A tryptophan on a helical face, set among leucines and close to an arginine, was the most distinctive residue of the site. The target was a carboxymuconolactone decarboxylase-like domain-containing protein from Chloroflexota, and the binder was a 64-residue minibinder that met it with two helices. All structures were computed, and each reported effect rested on a prediction of the interface, not on a measurement.

Target sequence: MSEPIRSFTTAVPYWRPRITPVDIEGASDEQLEAMKVTTSNTKIGEFTLVLALDPETLLHFTPLINGIMSGQGGLSRPETELGAVSASVVNRSIYCAAAHSDQYNQLTKDDAVMDSIFSSGEAADISPRQKALLLFSSKLSKCPSEATKADVERLSDNGLDMDEVLDLVFAASLFSWVNRLSHVLGDPLAQS

Starting binder sequence: MDVDELFELAQEINSVLREQMKPMDEFVDFDDEDDEEIFKMALSAFRSPLKFLRSFIKMKRLRS

Each candidate was made from the current lead, initially the starting binder, and compared with it. All mutations were in the binder.

The M21->Q candidate was expected to show weaker binding than the current lead. In helix 1, M21 had rested against target S176, W177 and R180. The variant could not be placed reliably, so its contacts were unknown, but a polar amide was plausibly a poor replacement for methionine beside the tryptophan ring.

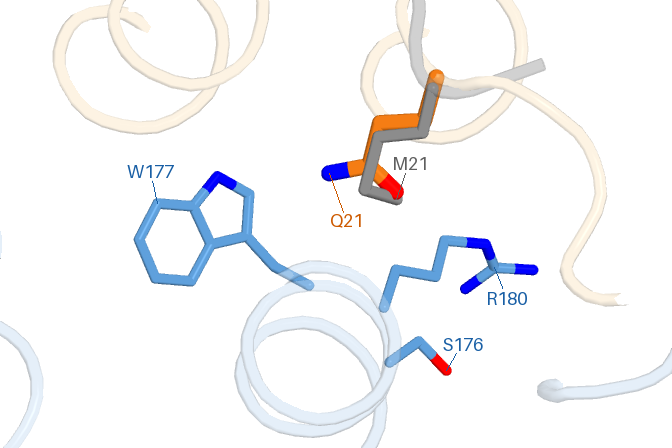
M21->Q beside target S176, W177 and R180, with the old side chain in gray, the new one in orange and target residues in blue. The close-ups each come from a single predicted structure, whose polar contacts are dashed; the text counts only contacts that most of the models share.

Adding K51->I was predicted to make binding weaker. In helix 2, K51 had formed a salt bridge with target E56 and touched H60. Isoleucine kept only the histidine contact, and losing the charge pair probably contributed. Binder V28 and F30 also lost backbone hydrogen bonds to the target.

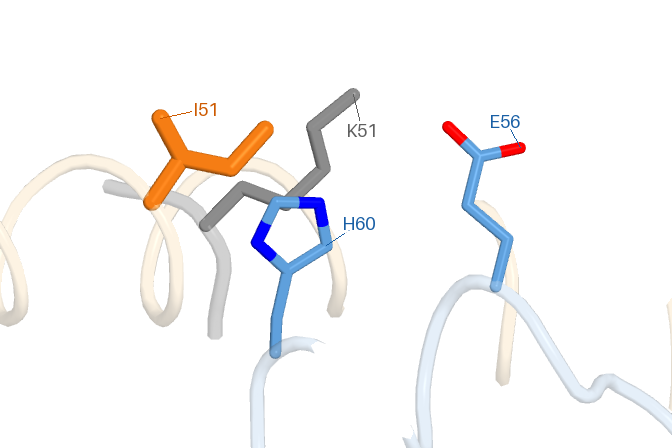
K51->I with target E56 and H60.

The L6->I candidate gained predicted affinity and became the current lead. In helix 1, leucine had touched target V152, M162, V165 and L166, whereas isoleucine touched only M162 and V165. Elsewhere, binder F46 reached target V184. The branched side chain may have seated the helix differently, but the contacts did not clearly explain the gain.

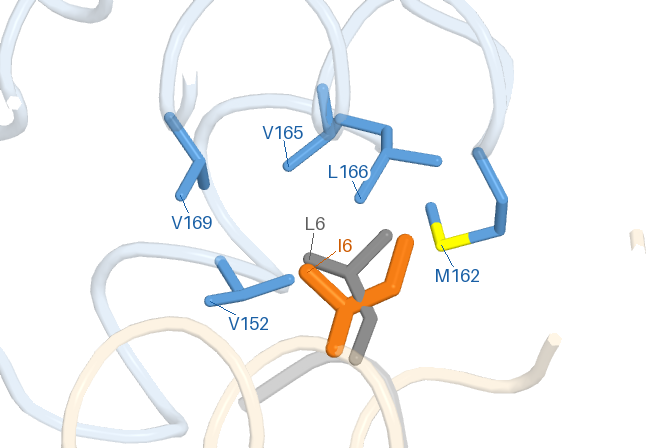
L6->I with target V152, M162, V165, L166 and V169.

With L50->M, the modelled binder underperformed the current lead. In helix 2, L50 had lain against target T57, H60, F61, L64 and W177. Methionine retained all but W177, while binder L43 lost target L53 and L185. The longer, more flexible chain may have fitted less well beside the tryptophan.

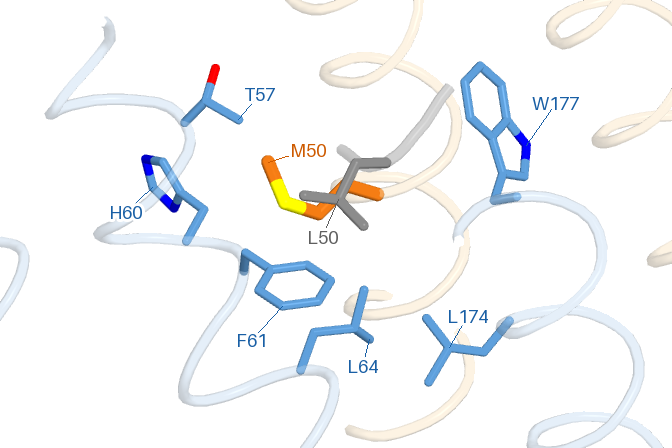
L50->M with target T57, H60, F61, L64, L174 and W177.

Versus the current lead, E36->S bound worse in the prediction. From helix 2, E36 had touched target loop residues I19 and T20 and hydrogen-bonded to both the backbone and side chain of T20. Serine touched only I19. Although polar, it was apparently too short to secure this loop.

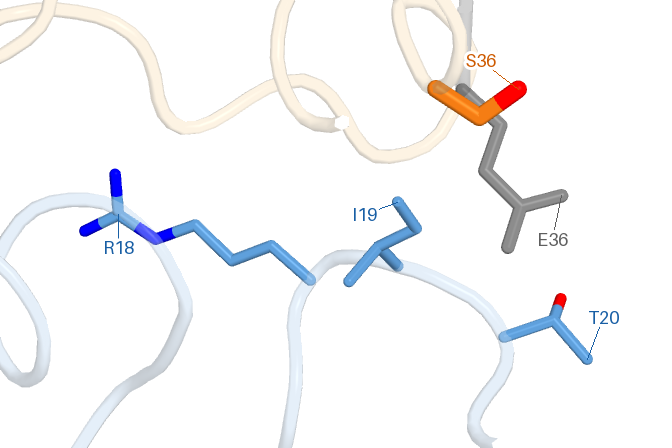
E36->S with target R18, I19 and T20.

The A10->L candidate was expected to bind more weakly than the current lead. Alanine in helix 1 had faced target V169, and leucine additionally reached F136. However, binder N14 lost its hydrogen bond to the backbone of target L140, suggesting that the extra bulk disturbed the close approach of the helix.

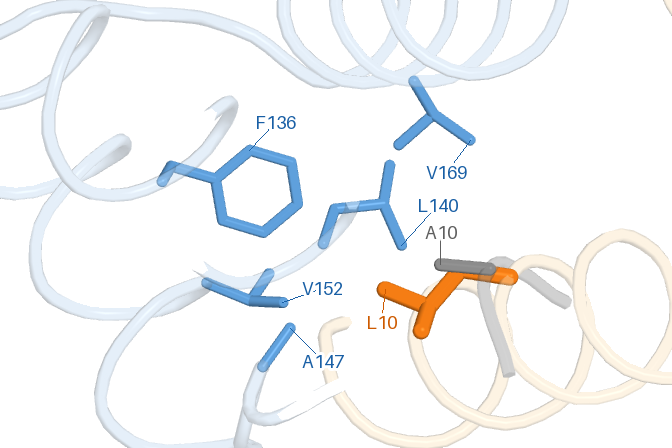
A10->L with target F136, L140, A147, V152 and V169.

Introducing R47->K made predicted binding much weaker. In helix 2, lysine preserved the arginine's salt bridges with target D54 and E56, so local contacts did not account for the drop. Elsewhere, binder E36, L43 and F46 lost side-chain packing with target T20, L53 and V184, respectively.

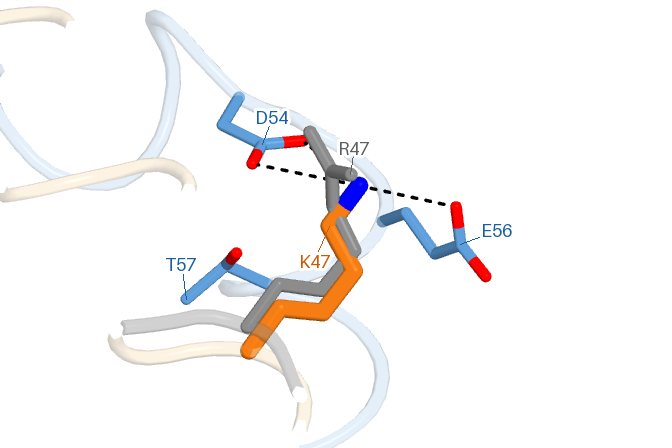
R47->K with target D54, E56 and T57.

The candidate combining D4->L and F46->L lost a large amount of predicted affinity. In helix 1, D4 had paired with target K149. In helix 2, F46 had contacted target W177, R180, L181 and V184, with a backbone hydrogen bond to W177. No dependable binding geometry emerged for the variant. The missing charge, the missing aromatic ring or both could have been responsible.

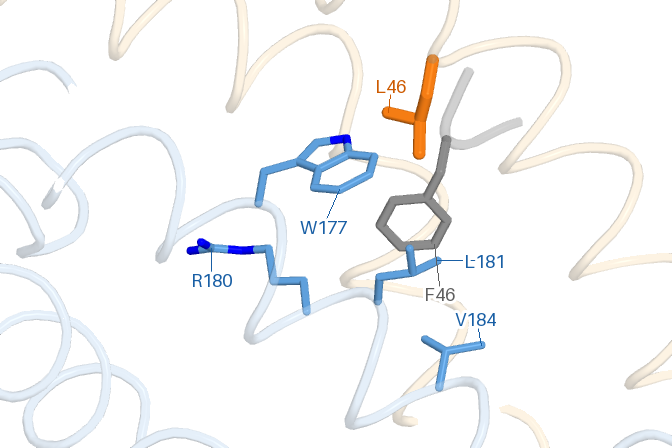
F46->L with target W177, R180, L181 and V184.

With F39->V, the binder fell far below the current lead in computed binding. In helix 2, F39 had spanned target R18, I19 and L185, whereas valine reached only I19. Nearby, binder E36 lost its hydrogen bonds to target T20. The short side chain probably left this loop poorly supported.

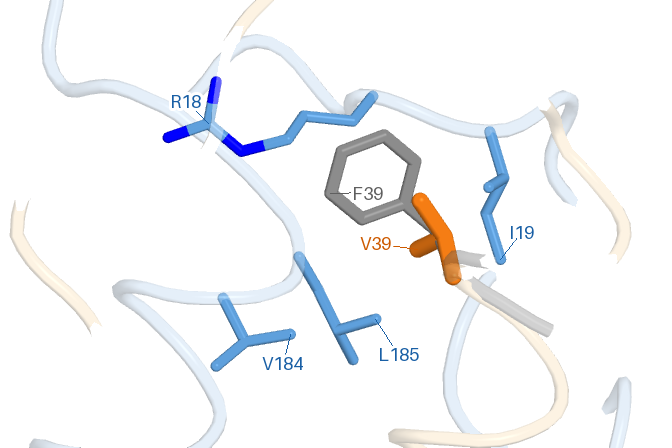
F39->V with target R18, I19, V184 and L185.

Versus the current lead, F39->L was predicted to bind about equally well, and it was not carried forward. Leucine maintained the contacts with target R18, I19 and L185. Together with the valine result, this suggested that the position needed nonpolar reach more than aromatic character.

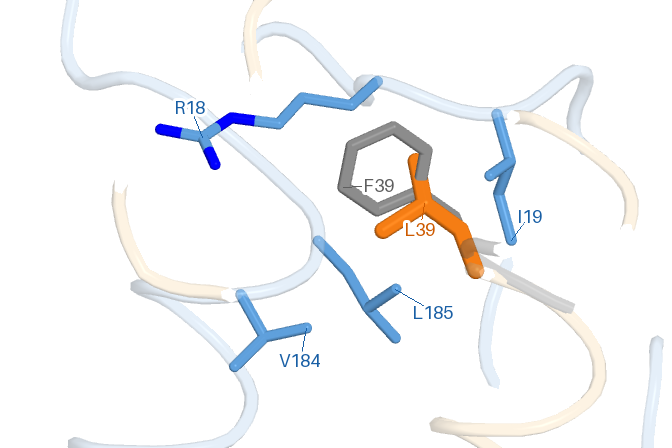
F39->L with target R18, I19, V184 and L185.

The candidate carrying L9->V and L50->K was expected to show far weaker binding than the current lead. In helix 1, L9 had only grazed target L166, while L50 occupied the largely nonpolar patch around target F61, L64 and W177. The variant's placement was too uncertain to assign contacts. Burying a lysine charge there was a plausible cause, although the mutations were not separated.

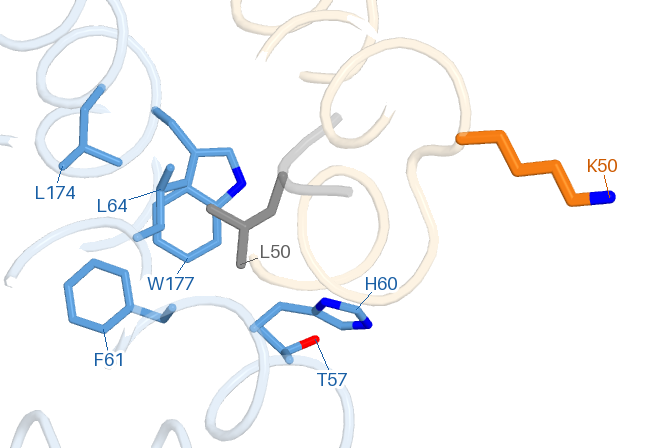
L50->K, with the variant overlaid on the earlier design's pose, among target T57, H60, F61, L64, L174 and W177.

Adding F7->W made predicted binding tighter, and this candidate became the current lead. In helix 1, phenylalanine had touched target T148, K149 and V152. Tryptophan kept these and extended to A147, presumably covering more surface with its larger ring. Binder R18 also gained hydrogen bonds to the backbone of target L140 and S141.

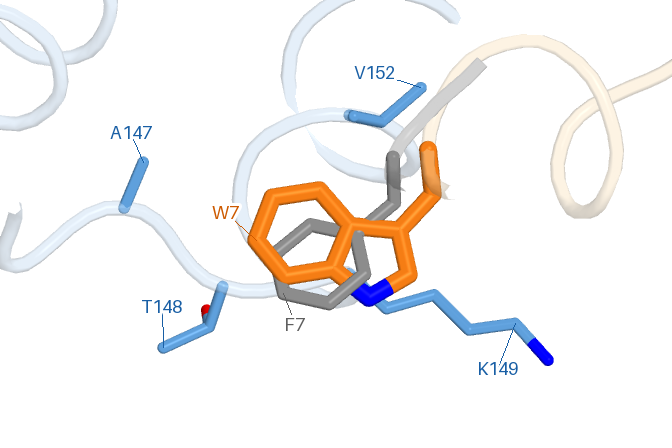
F7->W with target A147, T148, K149 and V152.

The candidate with M24->L and L50->A gained predicted affinity, and both mutations were carried forward. In helix 1, M24 had made no persistent target contact, whereas leucine lay against target R180. Alanine at position 50 gave up target T57, F61 and L64 but kept H60 and W177, and neighboring binder P49 now touched W177 too. A smaller residue may have let helix 2 settle closer to the tryptophan, but neither mutation was tested alone.

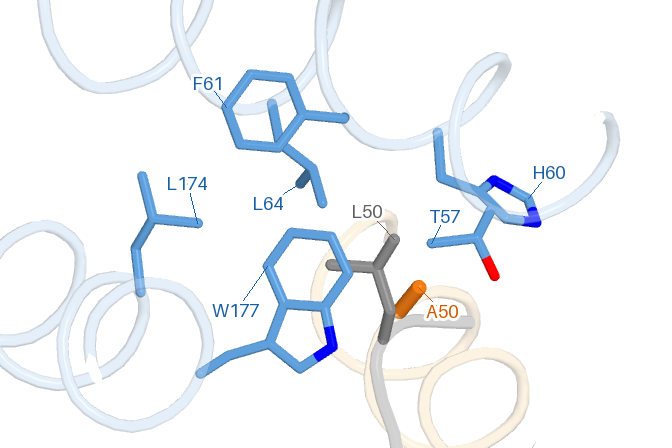
L50->A with target T57, H60, F61, L64, L174 and W177.

With N14->I, the modelled binder greatly underperformed the current lead. In helix 1, asparagine had touched target L140 and hydrogen-bonded to its backbone. Isoleucine kept the contact but could not supply that bond, and binder R18 lost its bonds to the backbone of target L140 and S141. The amide apparently helped anchor this polar network.

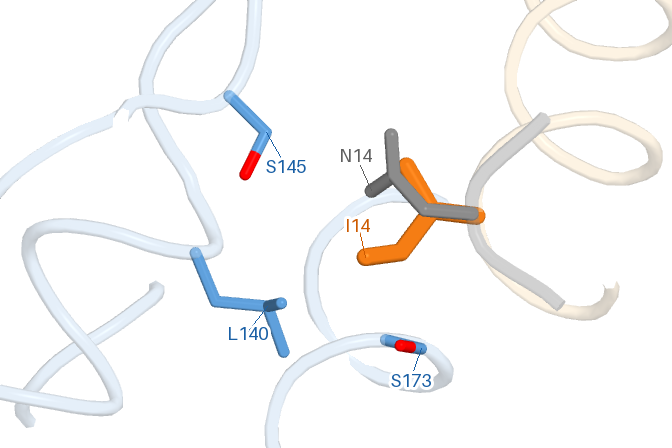
N14->I with target L140, S145 and S173.

Versus the current lead, which now carried W7, L24 and A50, R47->K bound about equally well in the prediction and was not adopted. Lysine kept the salt bridge with target D54 and still touched E56, though without pairing with its charge. The contrast with the earlier R47->K candidate suggested a dependence on the surrounding sequence, which the local contacts did not explain.

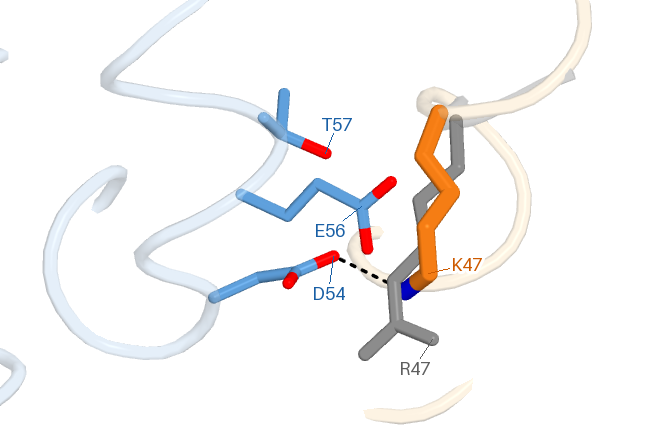
R47->K with target D54, E56 and T57.

The best design overall carried L6->I, F7->W, M24->L and L50->A. Its predicted binding was far better than that of the starting binder, and its interface was modelled with confidence.

Final binder sequence: MDVDEIWELAQEINSVLREQMKPLDEFVDFDDEDDEEIFKMALSAFRSPAKFLRSFIKMKRLRS

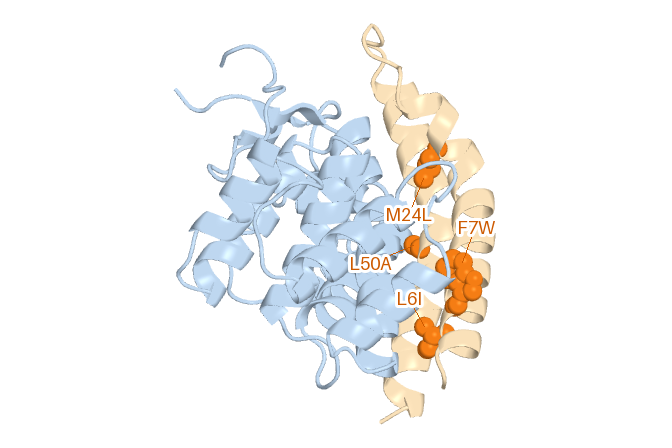
The whole final complex, with the target in pale blue, the binder in pale orange and the side chains that differ from the start as orange spheres.

Overall, the predictions favored nonpolar side chains of well-matched size. On binder helix 1, these were isoleucine at 6 against target M162 and V165, tryptophan at 7 over A147 to V152, and a small residue at 10 opposite V169. Around target W177 and R180, they favored methionine at binder position 21 and, as a pair, leucine at 24 and alanine at 50, with F46 retained. Position 39 needed the reach of phenylalanine or leucine toward target R18 and I19.

The favored polar anchors were binder N14 for the backbone of target L140, E36 for target T20, and positive charges at 47 and 51 for target D54 and E56, with arginine the safer choice at 47. The predictions argued against trading N14 or K51 for isoleucine, shortening residues 36 or 39 to serine and valine respectively, enlarging 10, or placing glutamine at 21 or methionine at 50. Lysine at 50 and the loss of D4 or F46 also looked unfavorable, although these were seen only in double mutants.